Biochemist: The target is an aryl-sulfate sulfotransferase from an Acetobacteraceae bacterium, possibly one domain of it. Its sequence: MPFSKKKGGNASHLQKRSLSISGHATSIALEKEFWDILESAAQRKKIALSKFISNIDSHQREGRPLTSTLRLKALEEAFLSANKHTSLGKYES
The starting binder, a nanobody: QVKLEESGGGLVQAGGSLRLSCAASGRTFSDYIMGWFRQTPGKERELVAAISWDGSRTHYADSVKGRFTISRDNAKSTVYLQMNSLKPEDTAVYYCAAFSDGDDDDYWGPGTQVTVSS

A model of the two together, with the target as the first chain:
Amino acid sequence: MPFSKKKGGNASHLQKRSLSISGHATSIALEKEFWDILESAAQRKKIALSKFISNIDSHQREGRPLTSTLRLKALEEAFLSANKHTSLGKYES
Amino acid sequence: QVKLEESGGGLVQAGGSLRLSCAASGRTFSDYIMGWFRQTPGKERELVAAISWDGSRTHYADSVKGRFTISRDNAKSTVYLQMNSLKPEDTAVYYCAAFSDGDDDDYWGPGTQVTVSS
């Protein structure tokens, strides 16, 4: 019953998905909210989630875990999405 | 690298308030997006709130919108989570995390327990 694993160590139940990334099936584990944010971002860009992640993967810095890059990207997208909602509701005039 | 340490957790009655703090030491704090996460035993860790490096943008989980407020003080290298109208389902260990494009991985604090009694 091992509880020490990939760190954040105390995140024992990440959501795992298998996605086709640049033609290869890749298994990625992230918190649910990050999956939700990435899906919403891909929808706004009108591309499939796997293509969105492939684009991120192809531009990420070598030596950095894909999961870390995806969390950072998701947070950046969440900040942009919140602004767009505010802009649509508040800045139209 | 960055070291994070949360404080301010404790036991509080439903409807009450707590303010969590996360002190950062090490690299320049203003390079980081900061986040609060929480986890209950047997469940996955969830994002609660996040704030951009300059504090100009925030994000909240739907379950906490209107009740929790994230803020940061870059001069003190500290991020805060003001938690109001607490509910028993907010009971969890709360973790501070830091994210930057310039680092090889994310940084996480050891966590602070928040317990909300009904």
The structures are models, and each rise or fall in binding is a computed prediction that no experiment has checked.

Biochemist: Numbering runs straight along each chain. The first variant is Ile33Arg + Asp101His. In the binder's CDR1, Ile33 rests on the target's Leu75 and Phe79; in CDR3, Asp101 forms a salt bridge with the target's Arg64. Does the pair confer improved predicted recognition of the target?

Structural biologist: Yes, recognition is predicted to improve, so both swaps join the parent sequence, meaning the best design so far. Arg33 now lies on the target's Leu72 and Phe79 and forms a salt bridge with Glu76. His101 hydrogen-bonds to Glu76, touches Leu72, and makes backbone hydrogen bonds to Arg61 and Arg64. The binder also shifts on the target. A positive charge facing Glu76 probably helps, but the two swaps aren't separated.

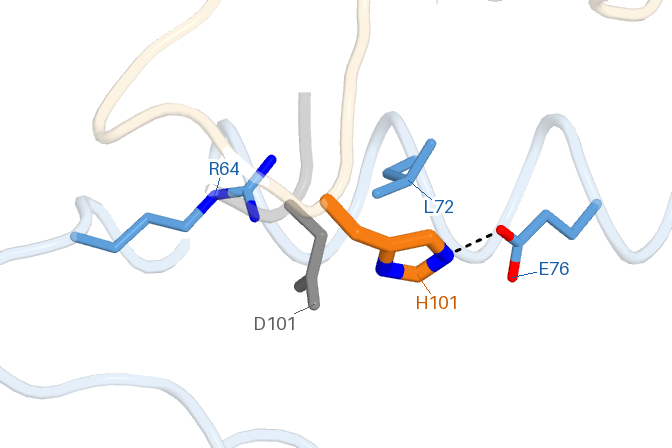
Close-up of Asp101His, with the old side chain gray, the new one orange, and the target's Arg64, Leu72 and Glu76 blue. Here and below, any dashes link polar atoms that lie close in one sampled model; the discussion ignores those that don't recur across predictions.

Biochemist: Next, Ser56Ile + Thr58Ser + Asp104Arg. In CDR2, Ser56 sits near the target's Gly89 and Lys90, and Thr58 near Phe79 and Ala82. Asp104, in CDR3, has a salt bridge with the target's Arg61. Say whether this raises predicted binding.

Structural biologist: It doesn't; predicted binding is flat, and the parent sequence stays as it was. Ile56 finds no lasting partner, Ser58 keeps its light contacts, and Arg104 only grazes Gly63, Arg64 and Pro65. Swapping a negative charge for a positive one beside target arginines looks unfavorable, so the contacts don't explain why nothing is lost overall.

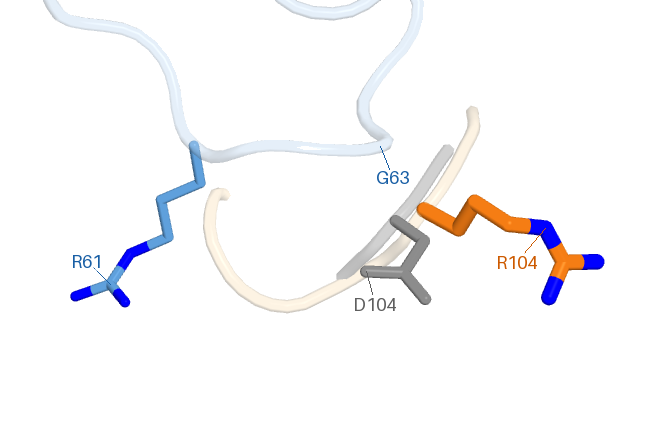
Close-up of Asp104Arg, with the target's Arg61 and Gly63.

Biochemist: Now Gly55Ala + Phe99Leu. Gly55, in CDR2, lightly touches the target's Tyr91. Phe99, in CDR3, lies against Arg71 and Leu75. Relative to the parent sequence, would this be expected to raise or lower binding?

Structural biologist: Lower it, most likely, and by a large margin. The parent sequence is kept. The model gives no reliable placement for this variant, so there are no new contacts to read. Leucine is greasy but smaller than phenylalanine and not aromatic, which may matter at position 99, though Gly55Ala could share the blame.

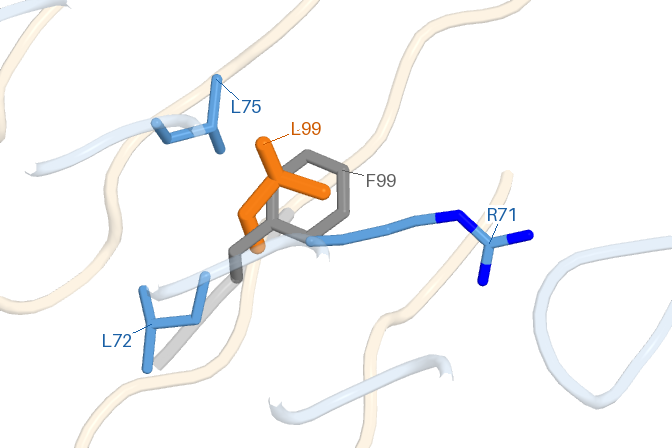
Close-up of Phe99Leu laid onto the earlier design's pose, with the target's Arg71, Leu72 and Leu75.

Biochemist: A single swap in CDR3: Gly102Ala. Gly102 makes a backbone hydrogen bond to the target's Arg61. Following the swap, how does the binder compare with the parent sequence in predicted binding?

Structural biologist: It is predicted to bind comparably, so glycine stays. Ala102 keeps only a light touch on Arg61, while the binder's Arg57 gains a hydrogen bond to the backbone of the target's Ala82. The one may offset the other.

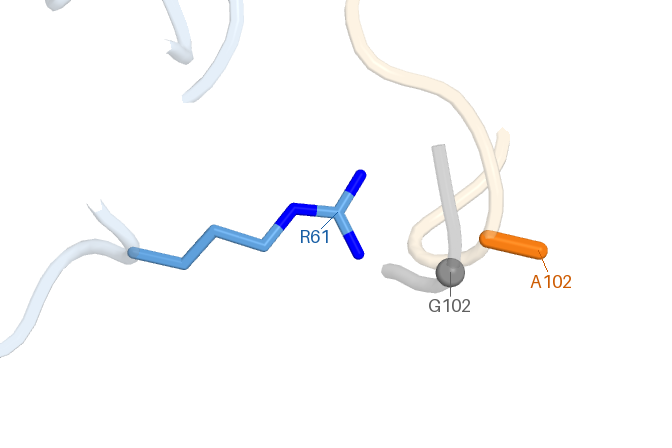
Close-up of Gly102Ala, with the target's Arg61.

Biochemist: Then Ser52Asn + Trp53Glu, neighbors in CDR2. Ser52 rests on the target's Phe79; Trp53 has no lasting contact. What happens to predicted binding when the binder carries both?

Structural biologist: Binding probably stays level, and neither swap is carried forward. Asn52 still rests on Phe79, and Glu53 is as idle as the tryptophan was. Elsewhere, the binder's Arg33 loses its salt bridge with Glu76 but gains a hydrogen bond to the backbone of Leu72, and Phe99 adds contact with Leu72. Those gains and losses may roughly cancel.

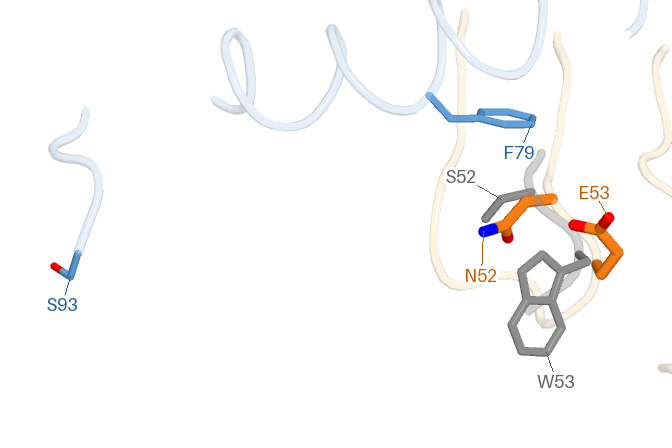
Close-up of Ser52Asn + Trp53Glu, with the target's Phe79 and Ser93.

Biochemist: Back to CDR1 with Arg33Lys. In the parent sequence, Arg33 covers the target's Leu72 and Phe79 and has a salt bridge with Glu76. Does the variant retain less predicted affinity than the parent sequence?

Structural biologist: Yes, it is predicted to retain less, so arginine stays. Lys33 reaches Leu75 and Phe79, but its salt bridge with Glu76 is gone. The binder shifts, and His101 loses its backbone hydrogen bond to Arg61. Lysine has the same charge, so charge alone doesn't seem to be enough here; the lost Glu76 contact is the likeliest reason.

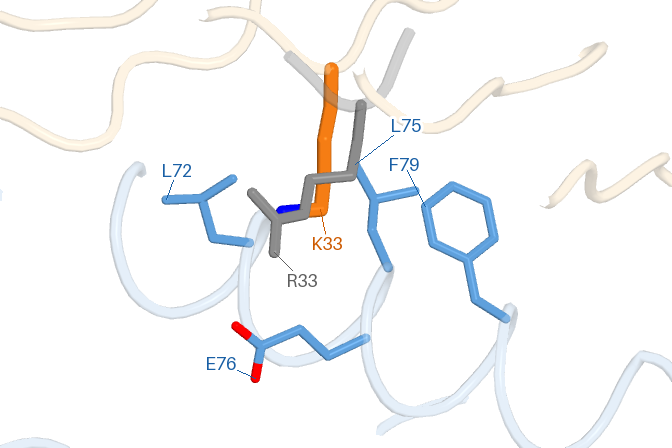
Close-up of Arg33Lys, with the target's Leu72, Leu75, Glu76 and Phe79.

Biochemist: Phe99Asn, alone this time. Phe99 still lies on the target's Arg71 and Leu75. Does the swap confer improved predicted recognition?

Structural biologist: No, recognition is predicted to worsen, and severely. The parent sequence keeps its phenylalanine. Again the model can't settle on a placement, so no contacts can be read for Asn99. The likely reason is that a small, polar side chain can't replace a large aromatic one against Leu75.

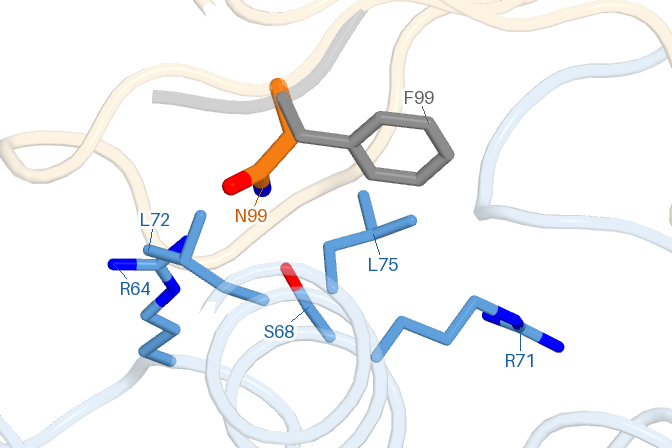
Close-up of Phe99Asn laid onto the earlier design's pose, with the target's Arg64, Ser68, Arg71, Leu72 and Leu75.

Biochemist: Asp103Ala, further along CDR3. Asp103 makes only slight contact with the target's Arg61 and Arg64. Say whether the swap raises predicted binding.

Structural biologist: It does, according to the prediction, and Ala103 enters the parent sequence. Its backbone now hydrogen-bonds to Arg61, while the neighboring Asp104 loses its salt bridge with that same arginine. Giving up negative charge near two arginines would not normally be expected to help, so the contacts don't fully account for the gain.

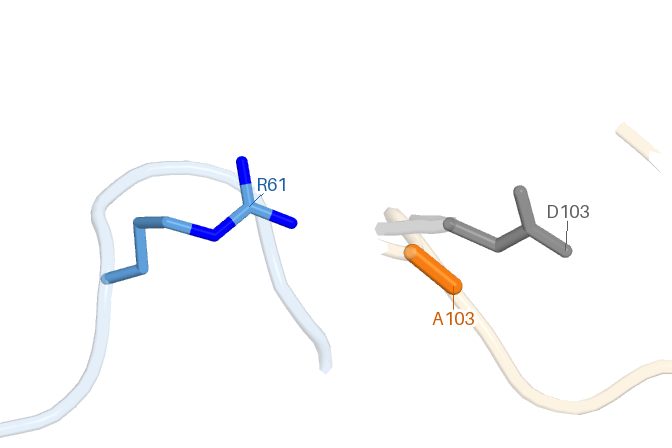
Close-up of Asp103Ala, with the target's Arg61.

Biochemist: Ser52Asn again, now with Gly102Lys + Asp105Asn. Ser52 rests on the target's Phe79, Gly102 lightly touches Arg61, and Asp105 lies against Pro65. Relative to the parent sequence, would this raise or lower predicted binding?

Structural biologist: Neither; it would likely leave binding unchanged, and none of the three is kept. Asn52 holds on to Phe79 and adds a hydrogen bond to the target's Glu92. Lys102 makes a backbone hydrogen bond to Arg61, and Asn105 still lies on Pro65. The binder shifts as well. Why the added hydrogen bonds bring no predicted gain isn't clear from the contacts.

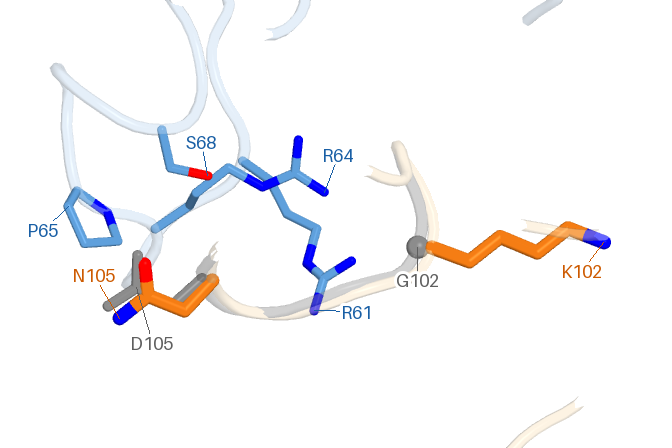
Close-up of Gly102Lys + Asp105Asn, with the old binder laid onto the new pose and the target's Arg61, Arg64, Pro65 and Ser68.

Biochemist: Three swaps in CDR2: Ser52Asn + Asp54Ser + His59Tyr. Ser52 is on the target's Phe79, Asp54 has no lasting contact, and His59 lies on Ala78. Following these, how does the binder compare with the parent sequence?

Structural biologist: It is predicted to bind better, and all three swaps are carried forward. Asn52 stays on Phe79, Ser54 comes close to Glu92, and Tyr59 covers both Ile37 and Ala78 as the binder shifts. Tyrosine's larger aromatic ring may suit that greasy patch. Ser52Asn was also in two variants that came out level, but nothing here isolates the source of the gain.

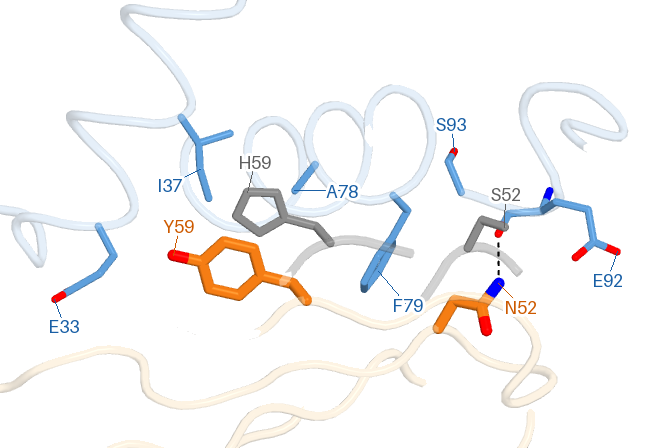
Close-up of Ser52Asn + His59Tyr, with the target's Glu33, Ile37, Ala78, Phe79, Glu92 and Ser93.

Biochemist: Position 99 once more, with Phe99Val. The phenylalanine still rests on the target's Arg71 and Leu75. What happens to predicted binding?

Structural biologist: Binding probably deteriorates sharply, so phenylalanine remains. No trustworthy placement comes out of the model. Valine is hydrophobic, as the asparagine tried earlier was not, so greasiness alone seems insufficient; the size and aromatic ring of phenylalanine probably count too.

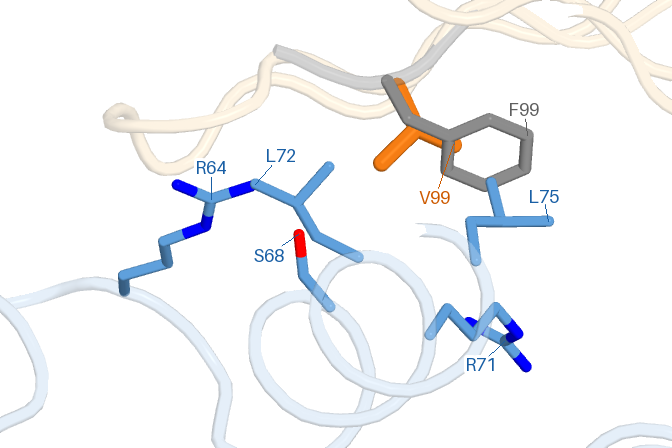
Close-up of Phe99Val laid onto the earlier design's pose, with the target's Arg64, Ser68, Arg71, Leu72 and Leu75.

Biochemist: Arg57Trp + Tyr59Arg + His101Phe. Arg57 lies along the target's Phe79 and Asn83, and Tyr59 along Ile37 and Ala78. His101 hydrogen-bonds to Glu76, touches Leu72, and makes a backbone hydrogen bond to Arg64. Does this variant retain less predicted affinity than the parent sequence?

Structural biologist: Yes, it is predicted to retain far less, and the parent sequence is unchanged. The model can't place the variant with confidence, so blame can't be divided among the three. One plausible contributor is that phenylalanine's side chain can't hydrogen-bond to Glu76 as histidine's does.

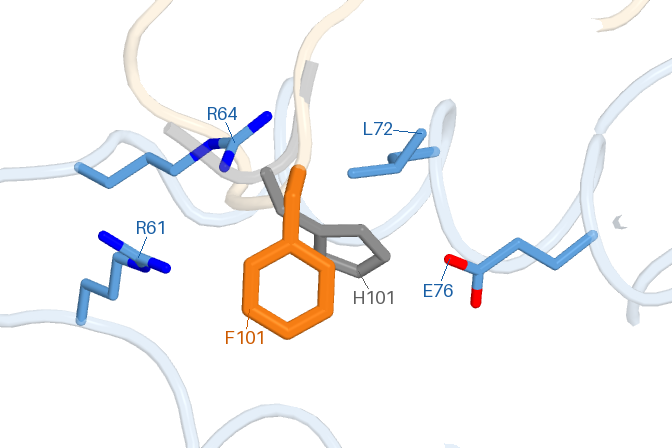
Close-up of His101Phe laid onto the earlier design's pose, with the target's Arg61, Arg64, Leu72 and Glu76.

Biochemist: Asp104Met in CDR3. Asp104 now only brushes the target's Gly63, Arg64 and Pro65. Does the swap confer improved predicted recognition?

Structural biologist: No; recognition is predicted to be unaffected, and aspartate stays. Met104 lies more firmly on Arg61, Gly63 and Arg64, and the binder's Trp53 picks up contact with Glu92. Those extra contacts don't translate into a predicted gain, perhaps because methionine brings no charge to pair with the arginines.

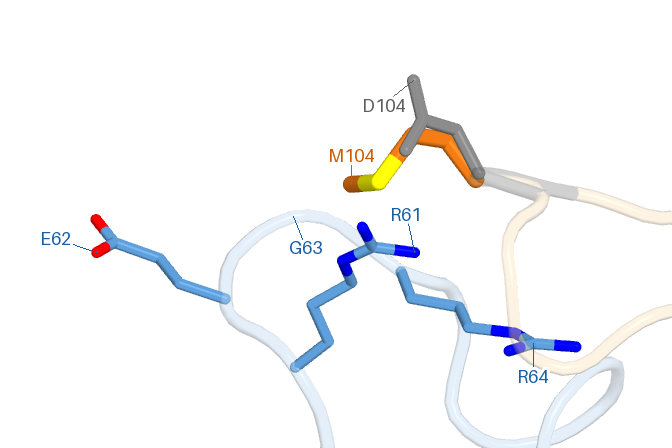
Close-up of Asp104Met, with the target's Arg61, Glu62, Gly63 and Arg64.

Biochemist: Ser56Pro in CDR2. In the current parent sequence, Ser56 hydrogen-bonds to the target's Glu92. Say whether the swap raises predicted binding.

Structural biologist: It doesn't; it is predicted to lower it greatly, so serine stays. Pro56 merely grazes Glu92, although the binder's Arg33 gains contact with Leu75. Proline's side chain can't hydrogen-bond, which fits the lost contact, but one such loss may not explain so large a drop.

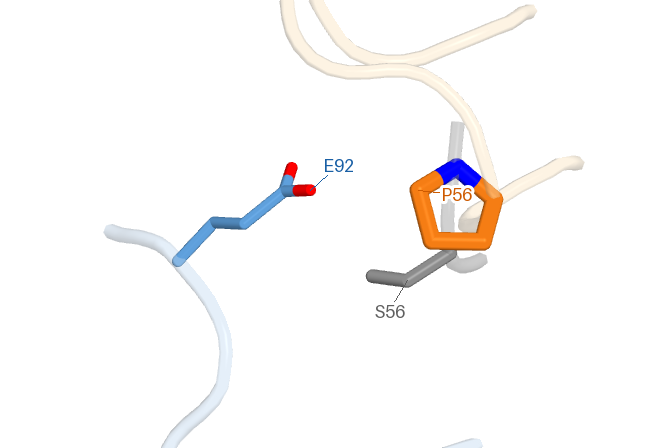
Close-up of Ser56Pro, with the target's Glu92.

Biochemist: Trp53Gly + Gly102Ser + Ala103Ser. Trp53 has no lasting contact, Gly102 lightly touches the target's Arg61, and Ala103 makes a backbone hydrogen bond to Arg64. Relative to the parent sequence, would this raise or lower predicted binding?

Structural biologist: Neither; binding would likely stay the same, and the parent sequence is kept. Gly53 is still without a partner, Ser102 still grazes Arg61, and Ser103 makes its backbone hydrogen bond to Arg61 instead of Arg64. One backbone contact replacing another fits a level result.

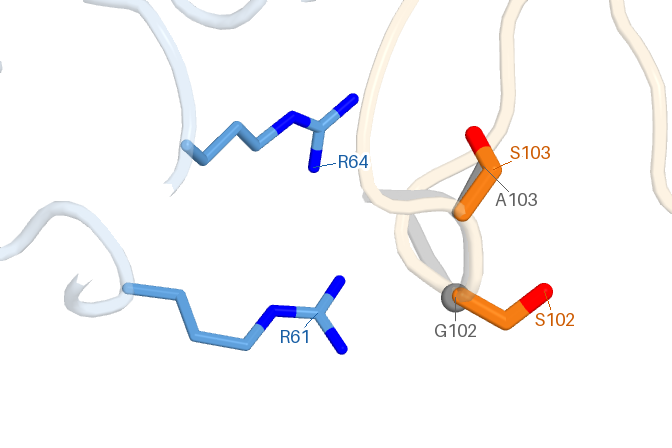
Close-up of Gly102Ser + Ala103Ser, with the target's Arg61 and Arg64.

Biochemist: Arg33Tyr in CDR1. Arg33 covers the target's Leu72 and Phe79, has its salt bridge with Glu76, and now also hydrogen-bonds to the backbone of Ser93. Following the swap, how does the binder compare with the parent sequence?

Structural biologist: It is predicted to bind worse, so arginine is retained. Tyr33 has broad contact with Leu72, Leu75, Glu76 and Phe79, but the salt bridge and the Ser93 hydrogen bond are lost, as is Ala103's backbone hydrogen bond to Arg64. Tyrosine carries no positive charge to answer Glu76, which probably outweighs the added contact.

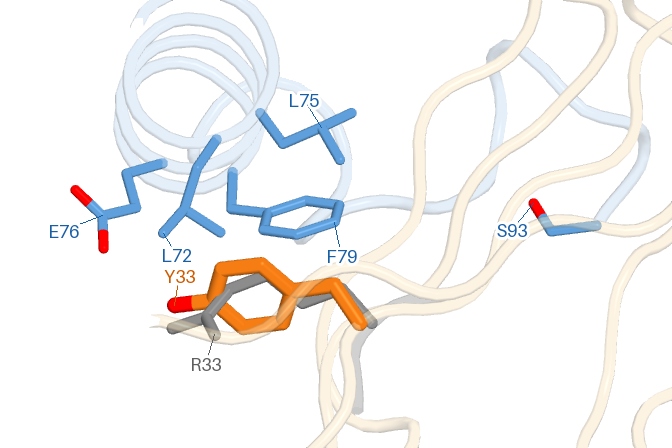
Close-up of Arg33Tyr, with the target's Leu72, Leu75, Glu76, Phe79 and Ser93.

Biochemist: Phe99Tyr + Asp105Arg + Asp106Thr, all in CDR3. Phe99 is on the target's Arg71 and Leu75, and Asp105 on Pro65. Asp106 hydrogen-bonds to Ser68 and has a salt bridge with Arg71. What happens to predicted binding?

Structural biologist: Binding probably deteriorates, and heavily; the parent sequence stands. The model offers no dependable placement. Threonine can't supply the negative charge that Asp106 offers Arg71, a likely part of the loss, but the three swaps can't be told apart.

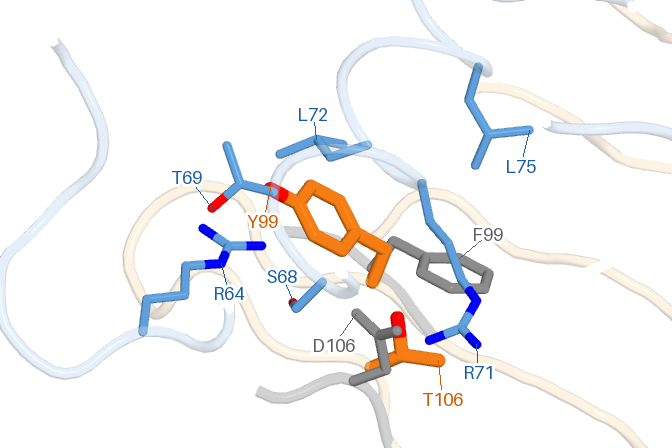
Close-up of Phe99Tyr + Asp106Thr laid onto the earlier design's pose, with the target's Arg64, Ser68, Thr69, Arg71, Leu72 and Leu75.

Biochemist: Which design is the overall best, then?

Structural biologist: The one carrying Ile33Arg, Ser52Asn, Asp54Ser, His59Tyr, Asp101His and Asp103Ala, which is predicted to bind far better than the start: QVKLEESGGGLVQAGGSLRLSCAASGRTFSDYRMGWFRQTPGKERELVAAINWSGSRTYYADSVKGRFTISRDNAKSTVYLQMNSLKPEDTAVYYCAAFSHGADDDYWGPGTQVTVSS

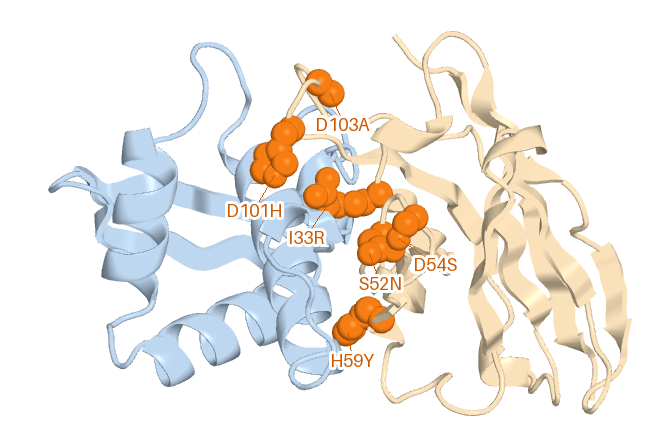
The whole final complex, with the target pale blue, the binder pale orange, and the side chains that differ from the start shown as orange spheres.

Biochemist: So what does this target want from a binder?

Structural biologist: The predictions favor a phenylalanine at 99, set against the target's Arg71 and Leu75. Asparagine and valine each fail badly there on their own, and leucine and tyrosine fail in company. Position 33 wants arginine, which combines contact with Leu72 and Phe79 with a salt bridge to Glu76; lysine and tyrosine are both predicted to be weaker.

Around these, keep serine at 56, where it can hydrogen-bond to Glu92, and avoid proline. Histidine at 101 and tyrosine at 59 look favorable, one facing Glu76 and Leu72, the other Ile37 and Ala78, but both arrived with other swaps. Asp106 pairs with Arg71 and is best left alone, though it was changed only in a group. Alanine at 103 is favored over aspartate, for reasons the contacts leave open.

Positions 53, 102 and 104 look tolerant: the swaps tried there leave predicted binding level, so they offer little to gain. The thing to avoid is trading away the aromatic ring at 99 or the arginine at 33 for a side chain that matches only part of what each one does.